The target is a transposase from Actinomycetes: MAASKKYPDELRARAVRLYRDADPKPTIRKLAAQLGVHHEALRNWIRQAEADAGERSDRPTTDMAEENKQLRKRVAELERVNAVLRDASAYFASEPGQTRR

The starting design is a 77-residue minibinder: SHEILAIILTLLAIATRYLRILRALLTKLDETVRNYGSDDQIEEVEDQIKETKEKAATTQEKIMANLKILAEIAKNQ

Computed backbone of the complex, before any changes:
Amino acid sequence: MAASKKYPDELRARAVRLYRDADPKPTIRKLAAQLGVHHEALRNWIRQAEADAGERSDRPTTDMAEENKQLRKRVAELERVNAVLRDASAYFASEPGQTRR
Amino acid sequence: SHEILAIILTLLAIATRYLRILRALLTKLDETVRNYGSDDQIEEVEDQIKETKEKAATTQEKIMANLKILAEIAKNQ
């Protein structure tokens, strides 16, 4: 993906300043689109600015954590379904001559 | 039909491995963020999650395609 893209330092500083000063806060996606930057880059810049200011840099909430939570749920669902399919397939594959006898 | 079942079993093993890798990557992402990982470290894990998710989805599609073939064979018998 757009990993390791280099953005000008002044764009990064402007982006953080715009986010910090906005009231109400825009969504990360909306502000990133307005600035022409990838929304993950903007999110990371804001998180780093918060850490540099001495605030604890907890994962700020919501979009990435929720996406990962949903993906984790989907993985668990697929693991359960595939385990059943594997057991059934192995059982029928191990029954030689069943359809002929 | 034994050949189709063998293909399905192979695909299920592949899918199981991708799903286990996805789970491990999601745990690694959580740990990297909690441990103040760099932007580059987080982005690398996210790219690996995307790649592995795509491979798992492709494998699941192949499993479903082969199950449909098996069901069609059974219907014609």

The site runs along a target helix from Met64 to Ala93 and includes the preceding loop. It mixes nonpolar side chains (Leu71, Val75, Leu78, Leu85, Phe92) with polar and charged ones (Glu67, Asn68, Arg72, Glu79, Asn82). The binder lays two helices against it, and every replacement is in the binder. All structures and binding outcomes here are computed, not measured.

Problem 1. Would I8V strengthen the binder's grip on the target?

Solution. Yes, predicted binding strengthens, and I8V is carried forward. In the binder's first helix, both isoleucine and the smaller valine only graze target Ser89, so this contact does not explain the gain. The binder shifts: its Thr16 gains a hydrogen bond to target Asn82, while its Leu12 leaves target Asn82 and Leu85.

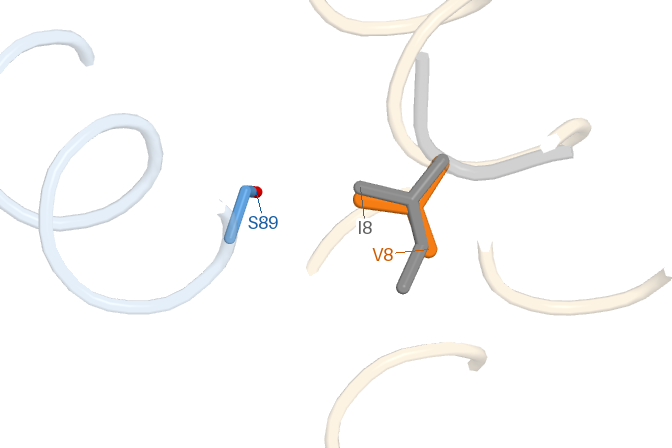
I8V beside target Ser89, with the old side chain gray, the new one orange and the target blue. The close-ups each come from a single predicted structure, whose polar contacts are dashed; a bond that most other predictions lack is treated as absent in the text.

Problem 2. With R34W, L67I and L70F, would the complex be more or less stable?

Solution. Less stable, by prediction, so none is kept. Position 34 loses its faint target contact, while position 70 stays against target Phe92. Ile67 also touches Phe92 but misses target Ala88, which leucine reaches. The altered branching may fit less well, though no replacement is tested alone.

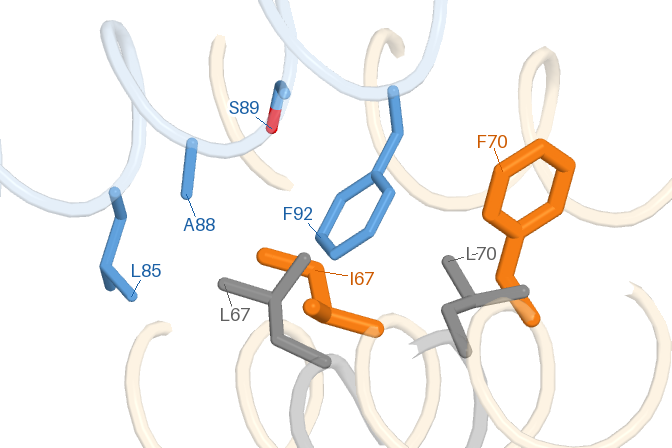
L67I and L70F with target Leu85, Ala88, Ser89 and Phe92.

Problem 3. Rank Y36G against the best design so far: which binds more strongly?

Solution. The best design so far is predicted to bind more strongly. In the binder's loop, Tyr36 rests on target Arg47 and hydrogen-bonds to the backbone of target Arg43. Glycine does neither, and its flexibility may also loosen the turn between the helices.

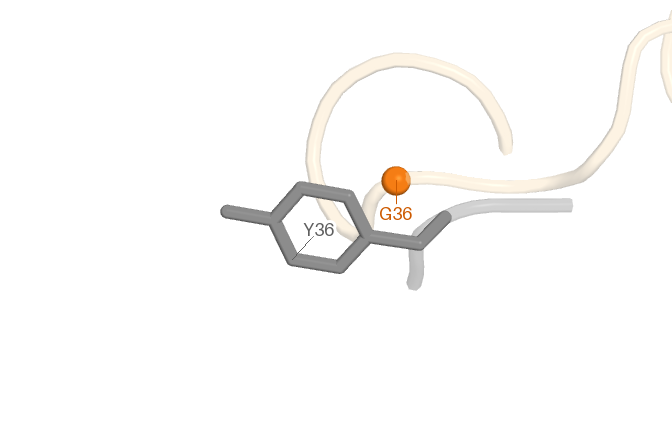
Y36G, with no target residue near enough to draw.

Problem 4. Does I49W help or hurt?

Solution. It hurts predicted binding badly. Ile49, in the binder's second helix, sits against target Leu71, whereas the variant has no reliable bound arrangement. The large indole ring probably cannot fit where isoleucine does.

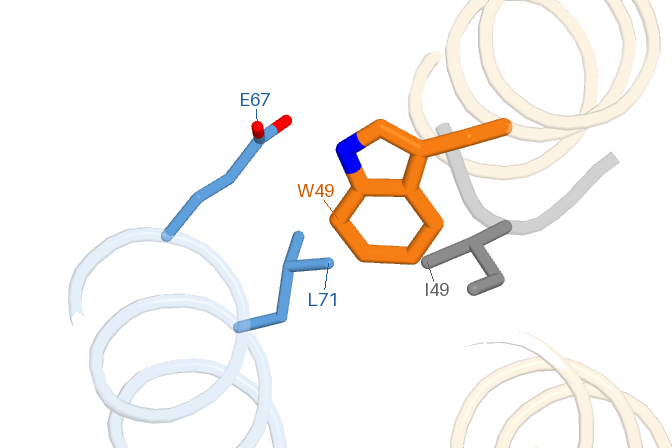
I49W laid onto the earlier pose, beside target Glu67 and Leu71.

Problem 5. Indicate whether V8W raises, lowers or preserves binding.

Solution. It lowers predicted binding sharply. Unlike valine, tryptophan presses against target Leu85 and Ser89, but the binder shifts and its Thr16 and Leu19 lose hold of target Asn82. Since valine also outranks isoleucine, bulk here seems to disturb how the helix sits.

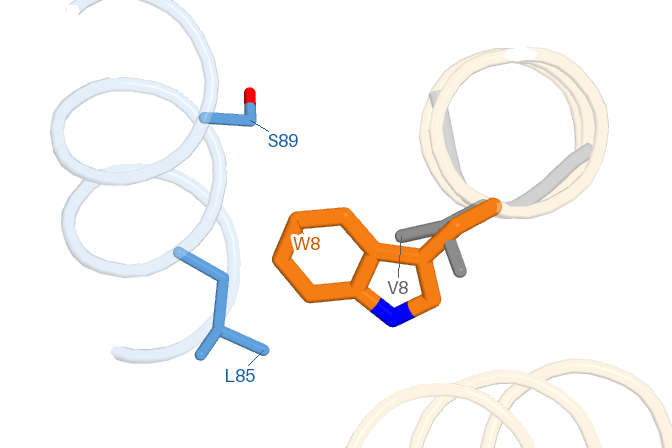
V8W with target Leu85 and Ser89.

Problem 6. Label the variant with V8T, D39N and L70D as gain, loss or neutral.

Solution. A large predicted loss, with no dependable placement on the target. Beforehand, binder Val8 grazes target Ser89, binder Asp39 has no steady partner, and binder Leu70 lies against target Phe92. A charge beside that aromatic ring is a plausible cause, but the three effects cannot be separated.

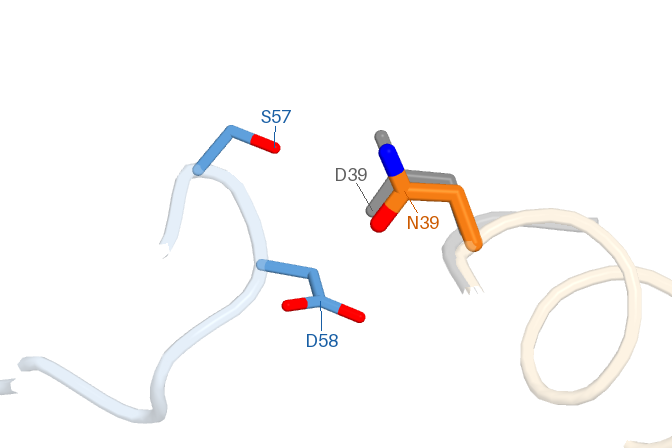
D39N laid onto the earlier pose, near target Ser57 and Asp58.

Problem 7. Would E46Q strengthen the binder's grip?

Solution. Yes, modelled binding strengthens, and E46Q joins I8V. Glu46, in the binder's second helix, lies near the similarly negative target Glu67. Neutral glutamine presumably relieves that repulsion, and it hydrogen-bonds to target Asn68 and touches target Leu71. As the binder resettles, its Leu29 meets target Asn68, and its Asp39 and Ile42 meet target Met64.

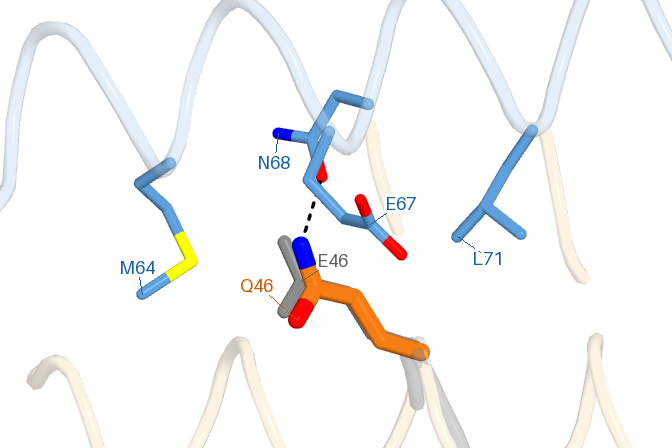
E46Q with target Met64, Glu67, Asn68 and Leu71.

Problem 8. If L19S, D39I and K53F went in, would the complex be more or less stable?

Solution. About equally stable in the prediction, so they are not kept. Serine gives up most of binder Leu19's packing against target Leu78, Glu79 and Asn82. Binder Ile39 adds a backbone hydrogen bond with target Ser57, and binder Phe53 removes a positive charge beside target Arg74 while reaching target Val75. Gains and losses may cancel.

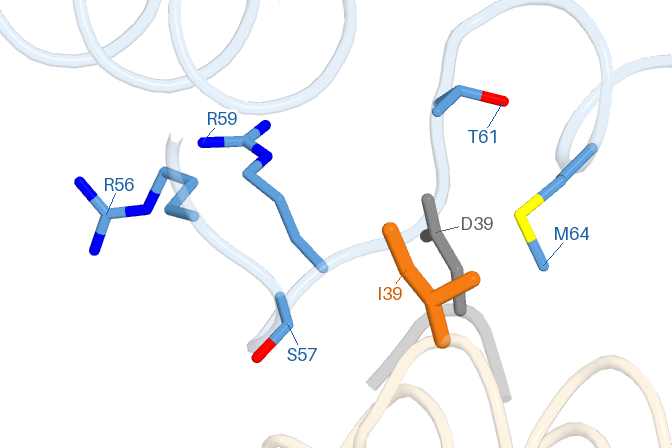
D39I with target Arg56, Ser57, Arg59, Thr61 and Met64.

Problem 9. Rank the variant with L12F, A15Q and I42F against the best design so far.

Solution. The best design so far has much stronger predicted binding. Its Leu12 touches target Arg86, its Ala15 skims target Asn82, and its Ile42 meets target Met64. The variant enlarges all three and finds no convincing fit, which suggests crowding without showing where.

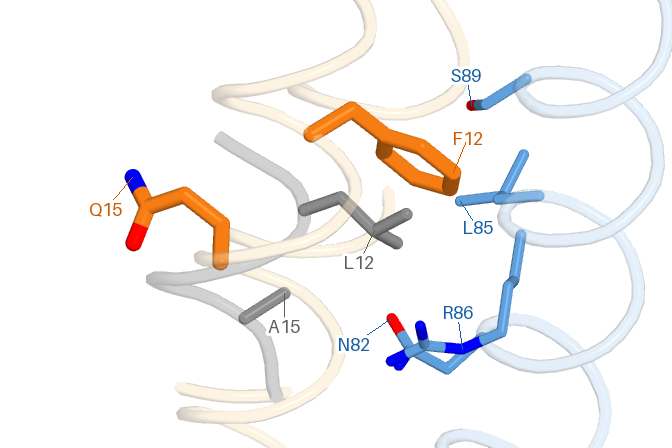
L12F and A15Q laid onto the earlier pose, with target Asn82, Leu85, Arg86 and Ser89.

Problem 10. Does M64I help or hurt?

Solution. Neither: computed binding stays about level, and the replacement is not adopted here. Methionine and isoleucine at binder position 64 both lie against target Leu85, which apparently accepts either nonpolar shape.

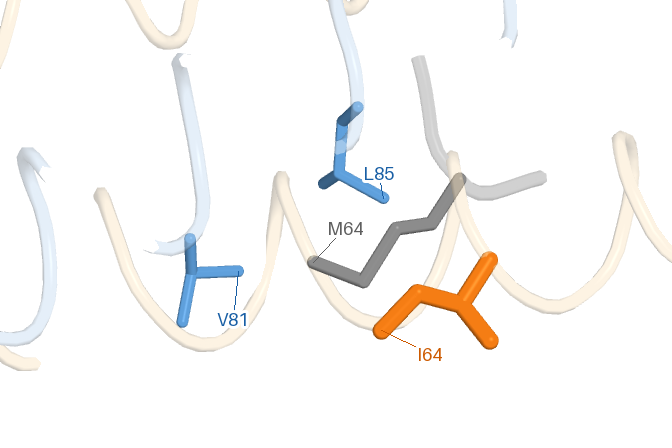
M64I with target Val81 and Leu85.

Problem 11. Indicate whether L22A, E44Q and M64I together raise, lower or preserve binding.

Solution. They raise predicted binding, and all three are carried forward. Binder positions 22 and 64 keep their respective target partners, Val75 and Leu85, and position 44 has no steady partner before or after. Binder Lys53 trades target Leu78 for Leu71. Since M64I alone is neutral, the gain probably involves L22A, E44Q or the combination, but the contacts do not explain it.

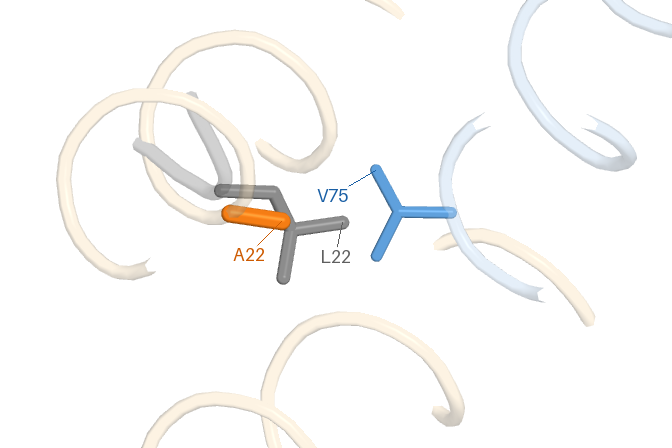
L22A beside target Val75.

Problem 12. Label the R23Y variant as gain, loss or neutral.

Solution. A severe predicted loss, leaving the binder's placement uncertain. Binder Arg23 forms a salt bridge with target Glu79, which uncharged tyrosine cannot supply. That attraction appears to outweigh any repulsion from nearby target Arg72.

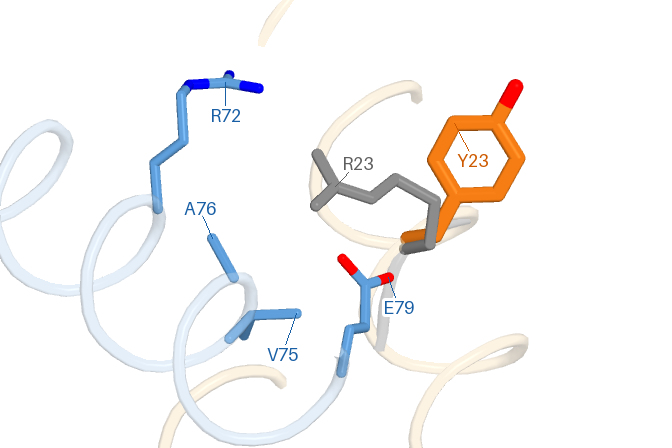
R23Y laid onto the earlier pose, with target Arg72, Val75, Ala76 and Glu79.

Problem 13. Would L9N, A15S and L29T strengthen the grip?

Solution. No, the predicted grip is far weaker, and no trustworthy complex emerges. Beforehand, binder Leu29 rests on target Asn68, while binder Leu9 and Ala15 brush target Ser89 and Asn82. All three new residues are more polar and less inclined to form helices, so together they may destabilize the first helix.

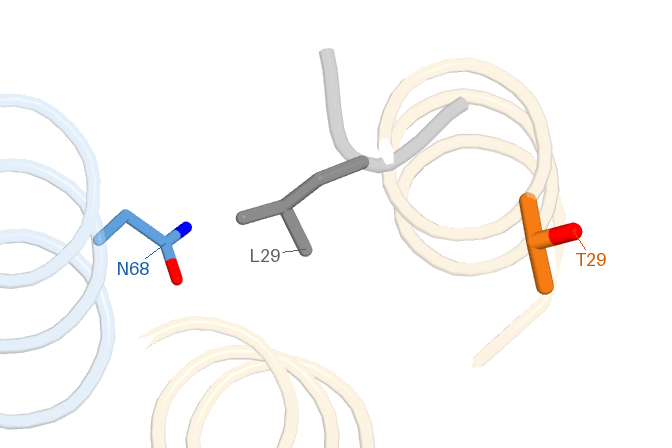
L29T laid onto the earlier pose, beside target Asn68.

Problem 14. With L19Q, V33A and Q46E, would the complex be more or less stable?

Solution. Much less stable, by prediction, with no settled binding position. L19Q puts a polar group by target Leu78, V33A shortens the side chain touching target Pro60, and Q46E restores the negative charge near target Glu67. The earlier comparison at position 46 suggests that Q46E contributes, though its share is unknown.

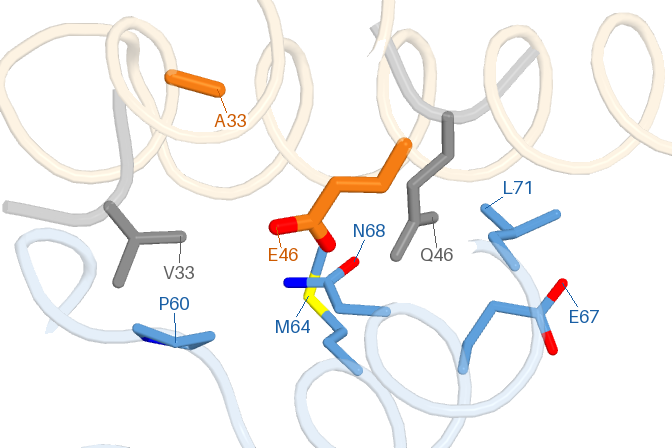
Q46E and V33A laid onto the earlier pose, with target Pro60, Met64, Glu67, Asn68 and Leu71.

Problem 15. Rank L19F against the best design so far: which binds more strongly?

Solution. The best design so far is expected to bind more strongly. Phenylalanine keeps leucine's target partners, Leu78, Glu79 and Asn82. However, binder Thr16 loses its hydrogen bond to target Asn82, and binder Leu5 and Lys53 part from target Phe92 and Leu71. The ring may be too bulky for close packing along the helix.

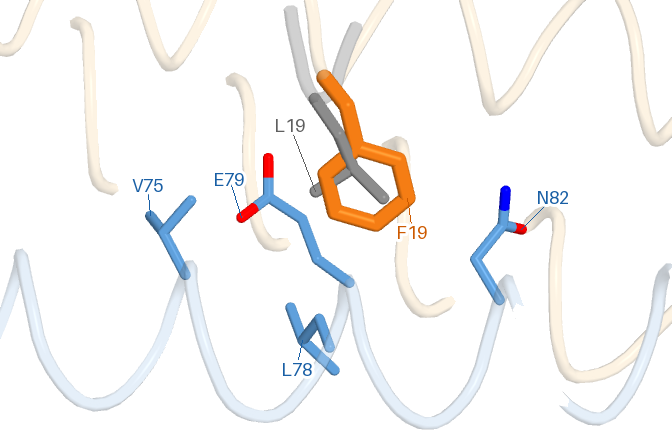
L19F with target Val75, Leu78, Glu79 and Asn82.

Problem 16. Does L70E help or hurt?

Solution. It greatly hurts modelled binding, and the binder cannot be placed reliably. Its Leu70 covers target Phe92, where a carboxylate would probably be costly to bury. The earlier variant containing L70D fits this reading.

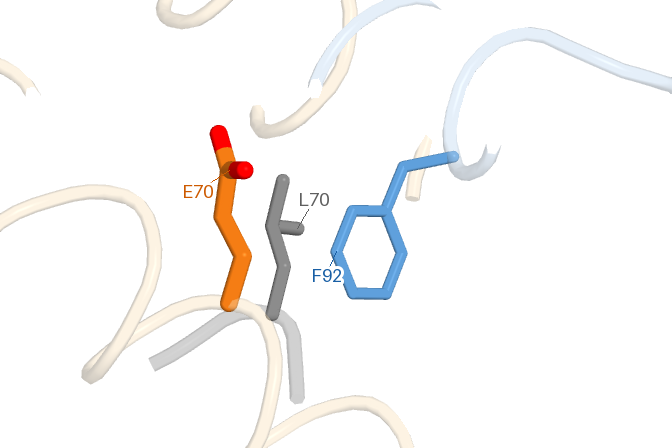
L70E laid onto the earlier pose, beside target Phe92.

Problem 17. Indicate whether A57M raises, lowers or preserves binding.

Solution. It lowers predicted binding steeply, leaving no well-defined complex. Binder Ala57 makes only glancing contact with target Arg74 and Leu78, yet the space around it is probably too tight for methionine's long side chain.

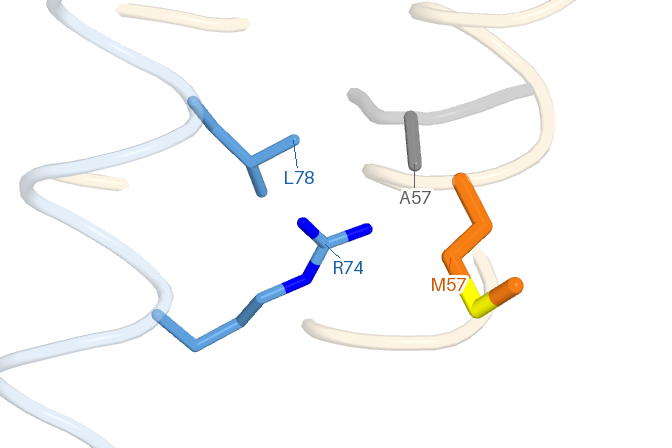
A57M laid onto the earlier pose, with target Arg74 and Leu78.

The best design overall carries I8V, L22A, E44Q, E46Q and M64I. It is predicted to bind far better than the start, through a confidently modelled interface.

Its sequence is: SHEILAIVLTLLAIATRYLRIARALLTKLDETVRNYGSDDQIEQVQDQIKETKEKAATTQEKIIANLKILAEIAKNQ

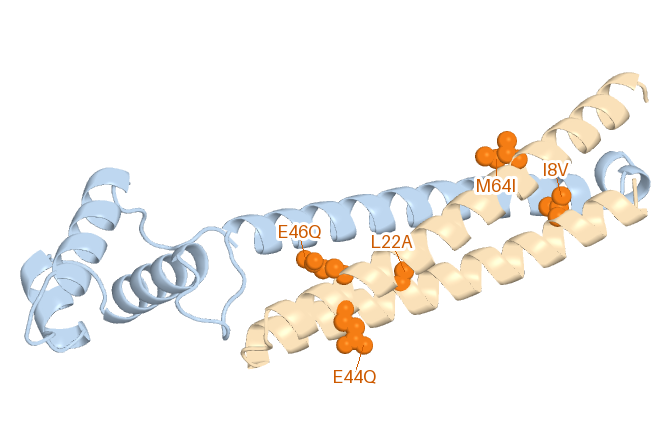
The final complex, with the target pale blue, the binder pale orange and side chains that differ from the start as orange spheres.

For this target, the predictions favor an aliphatic stripe along the binder: Ile49 against target Leu71, Leu19 against target Leu78, isoleucine or methionine at 64 against target Leu85, and Leu67 and Leu70 against target Phe92. Polar partners complete it, with neutral binder Gln46 bonding to target Asn68, binder Thr16 and Gln60 to target Asn82, and binder Arg23 and Asp30 pairing with target Glu79 and Arg72.

Within the binder, the predictions also favor small side chains at 8 and 57, tolerate alanine at 22, and prefer tyrosine to glycine at 36. They disfavor aromatic bulk at 8, 19 and 49, negative charge at 46 and 70, and trading the arginine at 23 for tyrosine.